# Mutations in a minibinder against a Thermoproteaceae Fe-S oxidoreductase

The target is an Fe-S oxidoreductase from Thermoproteaceae, or possibly one domain of it.

Target sequence: MFSCPIGCPSDCCKFETIEEAPVVLEDEIPILTKEAEKIGVKLTFREYGFYNGVKLYKWVIEGWCPFYKGRCTIHEKKPLACRMYPLVLNLKTGEIYLSDKCLWVKINGPKPLDHFPTEKEALRRLVVMLKIK

Starting binder, 69 residues: MTRVKRKGKDAEVKLVEDPDGLYVYELWVKDENGEFRFKASAVVAFDDDEDYDNERIDRMLEKNKVLLQ

The site on the target includes a strand (Gly94 to Ile96), a loop (Pro110 to Pro112), helical residues from Leu113 to Val128, and the tail ending at Lys133. All structures and outcomes here are computed, and none has been checked by experiment. Each step mutates the template, the best design so far, and is compared with it.

## Step 1: F38Q

Binder Phe38, in strand 4, rests against target Pro110, Lys111 and Pro112. With glutamine there, predicted affinity decreases sharply. The variant has no reliable binding pose, probably because an amide cannot replace an aromatic face lying against prolines.

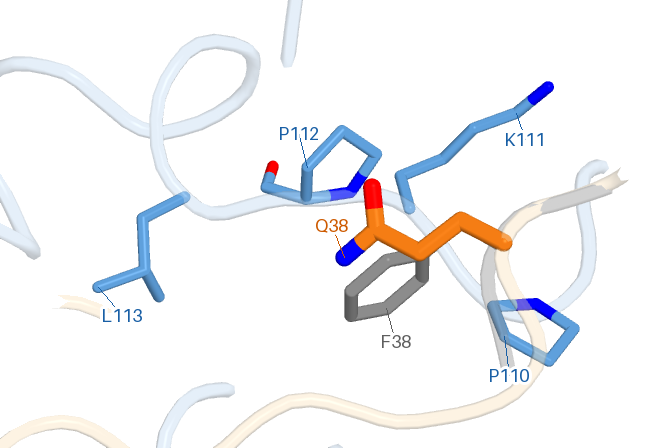
F38Q overlaid on the template's pose, with the old side chain gray, the new one orange, and target Pro110 to Leu113 blue. Each close-up shows one of several predicted models, with close polar atoms joined by dashes; the text follows the consensus of the predictions, so the two can differ.

## Step 2: F38N

Asparagine replaces the same ring on the target's proline loop. Predicted affinity decreases steeply, and the binder cannot be placed with confidence. This short, polar residue likely leaves the prolines uncovered.

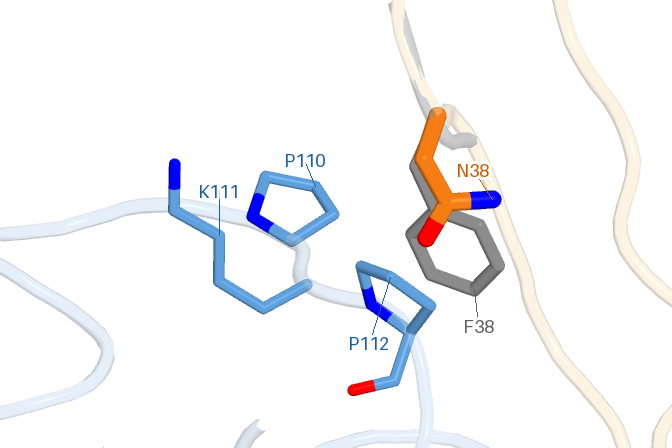
F38N overlaid on the template's pose, beside target Pro110, Lys111 and Pro112.

## Step 3: D18A and S41A

Binder Asp18, in strand 2, touches target Lys120, while Ser41, in strand 4, shares a backbone hydrogen bond with target Ile96. Changing both to alanine decreases predicted affinity and leaves the pose uncertain. Alanine can form the same backbone bond, so a lost side chain may be responsible, though which one is unresolved.

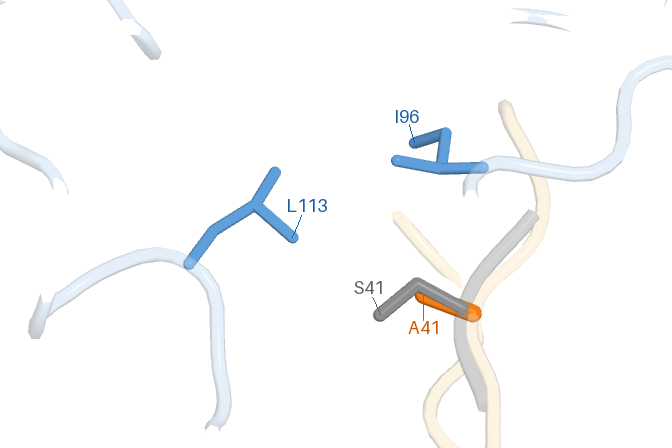
S41A near target Ile96 and Leu113.

## Step 4: F38V

Valine takes the place of binder Phe38 against target Pro110 to Pro112. The result is a large decrease in predicted affinity, with no dependable pose. Being nonpolar is apparently not enough here.

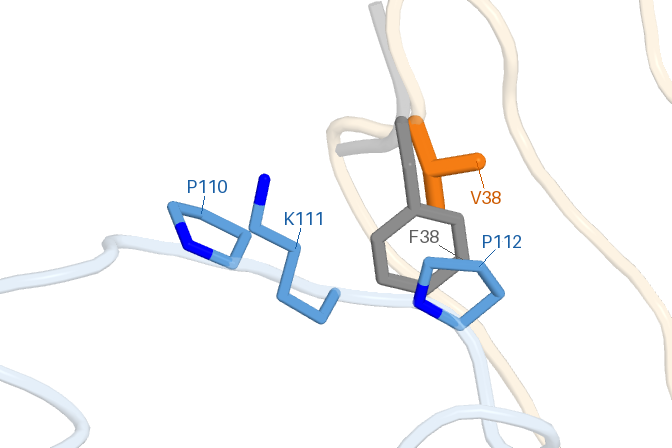
F38V overlaid on the template's pose, with target Pro110 to Pro112.

## Step 5: A42Y

Binder Ala42, in strand 4, only grazes target Gly94, Glu95 and Ile96. Tyrosine leaves predicted affinity essentially unchanged and is not kept. The ring lies against target Thr93 to Glu95, but binder Val43, Arg59 and Lys63 lose packing on that stretch, so gains and losses may cancel.

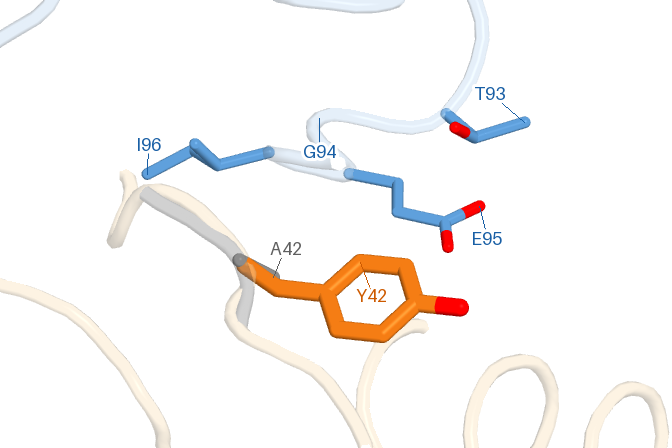
A42Y alongside target Thr93 to Ile96.

## Step 6: D18Y and A45I

Binder Asp18 contacts target Lys120, and Ala45, in a binder loop, contacts target Lys133. With tyrosine and isoleucine in their places, predicted affinity holds about level, so the template stays. Tyr18 reaches target Leu113, Asp114 and Lys120 and hydrogen-bonds to the Leu113 backbone. Ile45 merely brushes target Ile132, while binder Phe46 takes up packing on Lys133. The mutations may offset each other.

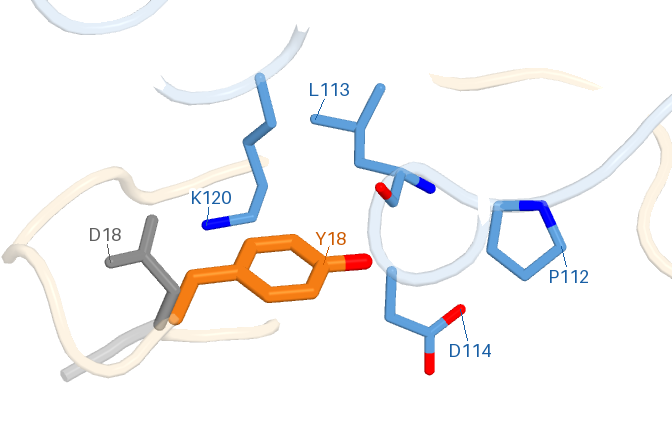
D18Y among target Leu113, Asp114 and Lys120.

## Step 7: V43Q and K63R

Binder Val43, in strand 4, sits against target Leu89, Gly94 and Ile96 and pairs its backbone with Gly94. Lys63, in the binder's helix, forms a salt bridge with target Glu95. Predicted affinity decreases when they become glutamine and arginine, and no clear pose emerges. Arginine keeps the charge, so a polar group among nonpolar neighbors is the likelier cause, although neither mutation is tested alone.

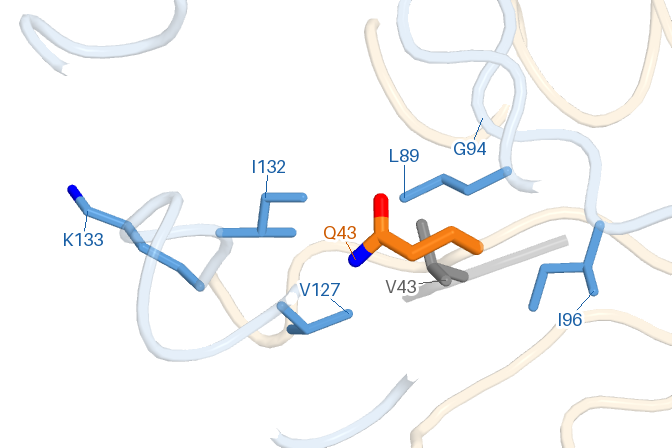
V43Q with target Leu89, Gly94, Ile96 and Val127.

## Step 8: A45S and R56K

Binder Ala45 touches target Lys133, whose backbone accepts a hydrogen bond from Arg56 in the binder's helix. With serine and lysine, predicted affinity increases greatly, and this variant becomes the template.

Ser45 keeps the Lys133 contact, Lys56 only skims target Thr93 and Lys133, and binder Asp49 gains a salt bridge to Lys133. That new charge pair may explain the gain, which cannot be assigned to either mutation alone.

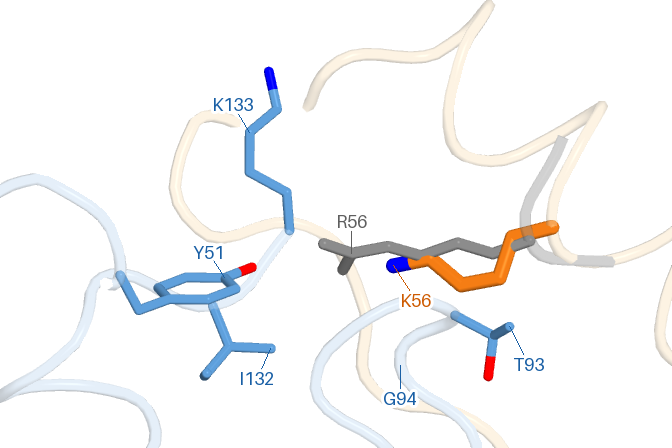
R56K near target Thr93, Gly94, Ile132 and Lys133.

## Step 9: S41E and A42Q

Binder Ser41 pairs its backbone with target Ile96, and Ala42 lightly meets the same strand. Substituting glutamate and glutamine decreases predicted affinity sharply. Glu41 keeps the bond and packs against target Ile96 and Leu113, while Gln42 makes little contact. Binder Trp28 loses target Pro112, and Val43 loses target Leu89 and Ile132. These losses, or a charge beside nonpolar residues, could account for the drop.

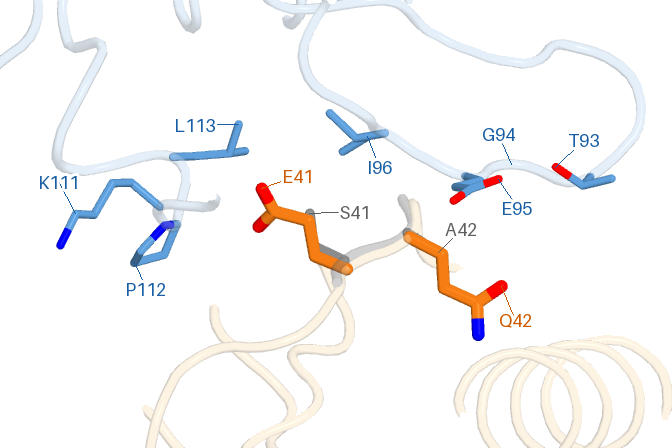
S41E and A42Q with target Thr93 to Ile96 and Leu113.

## Step 10: A42Y

Tyrosine again replaces binder Ala42 at the fringe of the target strand, now alongside Ser45 and Lys56. This time predicted affinity decreases. Tyr42 covers target Thr93 to Glu95 as before. Although binder Ser41 and Phe46 gain packing, Val43 loses target Gly94 and Ile132, and Ser45 loses target Lys133, suggesting that the bulky ring shifts its neighbors.

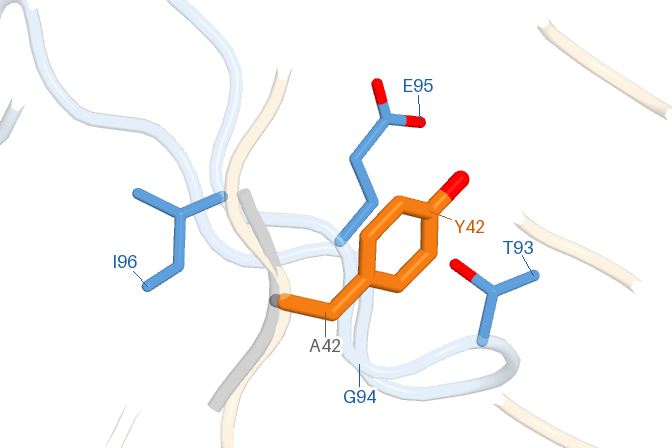
A42Y next to target Thr93, Gly94, Glu95 and Ile96.

## Step 11: F38N

Binder Phe38, still on target Pro110 to Pro112, becomes asparagine in the current template. Predicted affinity again decreases steeply, with no trustworthy pose. The step 8 mutations evidently cannot compensate for the missing ring.

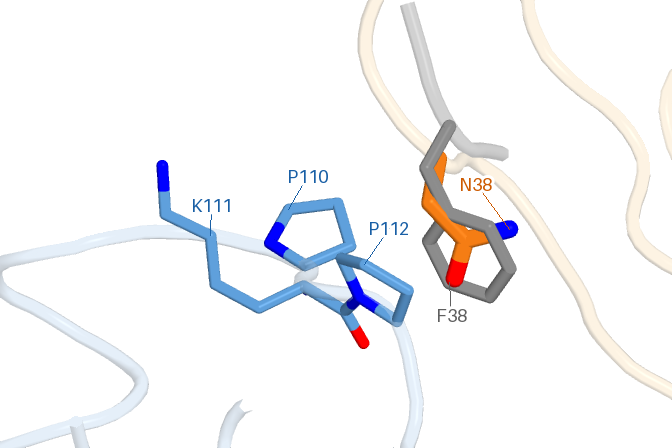
F38N by target Pro110, Lys111 and Pro112.

## Step 12: L22F and K56L

Binder Leu22, in strand 3, lies against target Leu123, Arg124 and Val127, while Lys56 has slight contact with target Thr93 and Lys133. Phenylalanine and leucine bring a large decrease in predicted affinity.

Phe22 adds target Leu113 and Lys120, and Leu56 meets target Gly94. However, binder Val43 trades packing on target Leu89 and Gly94 for Val127, and Phe46 loses its backbone bond to target Ile132. Either mutation could be pushing the binder out of alignment.

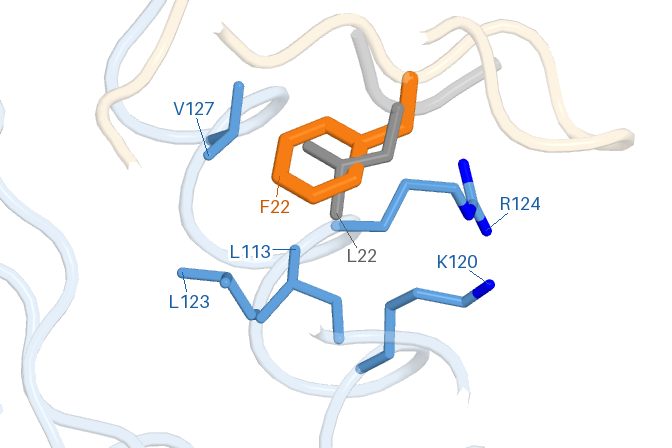
L22F facing target Leu113, Lys120, Leu123, Arg124 and Val127.

## Step 13: F38L

Leucine replaces binder Phe38 on the target's proline loop. Predicted affinity decreases greatly, and the pose is unresolved. Even a sizable aliphatic residue falls short, which suggests that the flat aromatic shape matters.

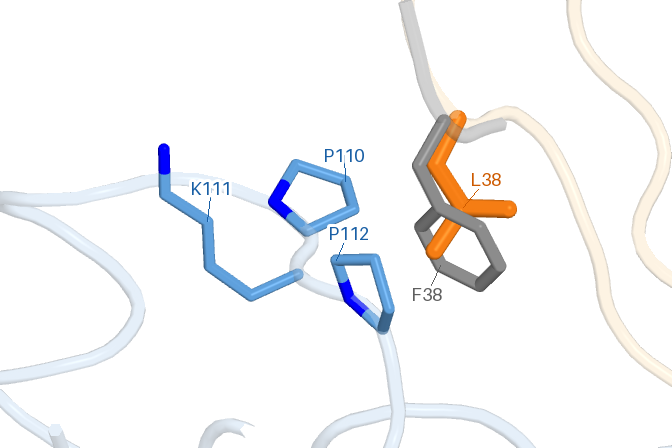
F38L beside target Pro110 to Pro112.

## Step 14: S41Q

Binder Ser41, bonded through its backbone to target Ile96, becomes glutamine. Predicted affinity increases, and the mutation joins the template.

Gln41 keeps that bond, packs against target Ile96 and Leu113, and hydrogen-bonds to the Leu113 backbone. Binder Lys56 gains a bond to the target Lys133 backbone, while Trp28 leaves target Pro112. Unlike the glutamate of step 9, glutamine is neutral and can donate hydrogen bonds, which probably suits this spot.

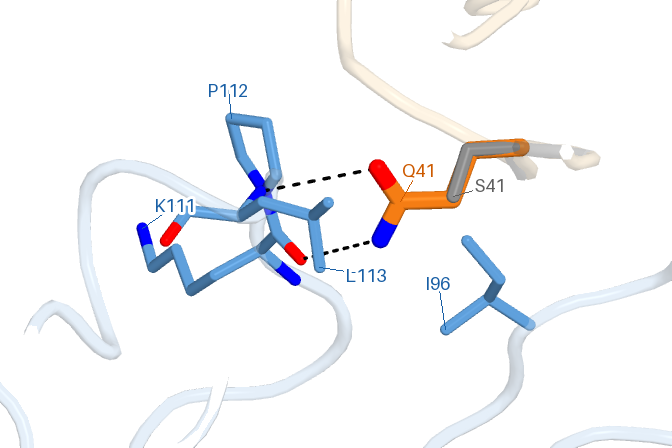
S41Q with target Ile96 and Lys111 to Leu113.

## Step 15: Q41S and A42I

Binder Gln41, which spans target Ile96 and Leu113, reverts to serine, and Ala42, at the edge of the target strand, becomes isoleucine. Predicted affinity scarcely moves, and the template is retained. Ser41 keeps only the backbone bond, while Ile42 packs against target Gly94 and Glu95. Isoleucine plausibly makes up for the lost glutamine.

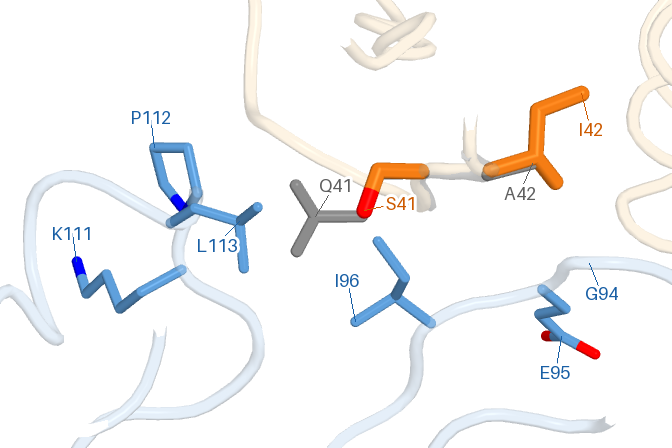
Q41S and A42I near target Gly94 to Ile96 and Leu113.

## Step 16: V24M

Binder Val24, in strand 3, is just within reach of target Ile96 and Leu113. Methionine decreases predicted affinity severely. No reliable pose shows why, but the longer side chain may lack room.

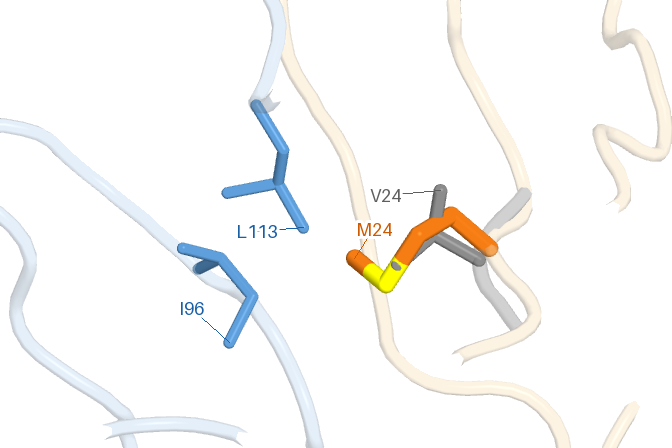
V24M by target Ile96 and Leu113.

## Step 17: A42I

Isoleucine replaces binder Ala42, which grazes target Gly94 to Ile96, with Gln41 left in place. Predicted affinity increases, and the mutation is kept. Ile42 packs against Gly94 and Glu95, although binder Arg59 and Lys63 lose packing on target Thr93 and Glu95. A beta-branched residue likely suits the binder strand while covering more of the target.

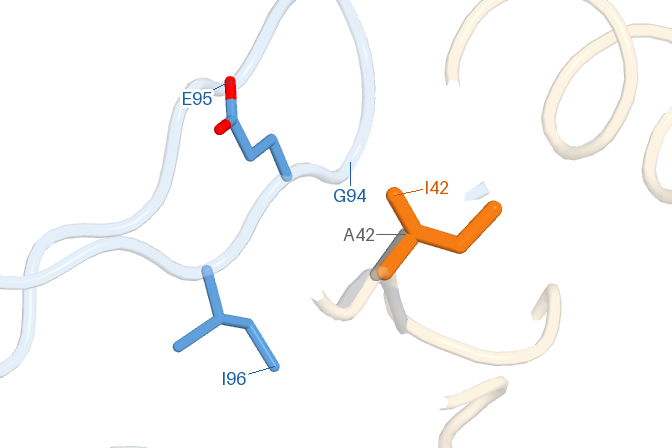
A42I against target Gly94, Glu95 and Ile96.

## The resulting design: S41Q, A42I, A45S and R56K

The best design carries these four mutations. Its interface is confidently modelled, and its predicted affinity is far above that of the starting binder.

Final sequence: MTRVKRKGKDAEVKLVEDPDGLYVYELWVKDENGEFRFKAQIVVSFDDDEDYDNEKIDRMLEKNKVLLQ

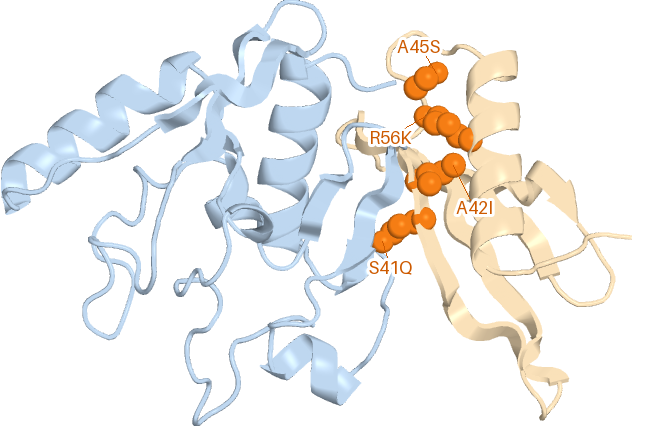
The whole final complex, with the target pale blue, the binder pale orange and the mutated side chains as orange spheres.

## What this target wants from a binder

The predictions favor a binder strand that pairs with target Ile96 and Gly94 through the backbones of positions 41 and 43. Along it, they prefer phenylalanine at 38 against the target's prolines, glutamine at 41 bonding to the backbones of target Lys111 and Leu113, isoleucine at 42, and probably a nonpolar residue such as valine at 43. Binder Leu22 covers the target helix. At the target's tail, binder Phe46 pairs its backbone with Ile132, while acidic Asp47 and Asp49, together with Ser45 and Lys56, surround Lys133.

The predictions disfavor polar or aliphatic replacements at binder position 38 and methionine at 24, and tyrosine at 42 is neutral at best. The pairs D18A/S41A, V43Q/K63R, S41E/A42Q and L22F/K56L are also disfavored, though their members are not tested singly. Added bulk appears to help only where the strand pairing and the hold on the target's tail survive.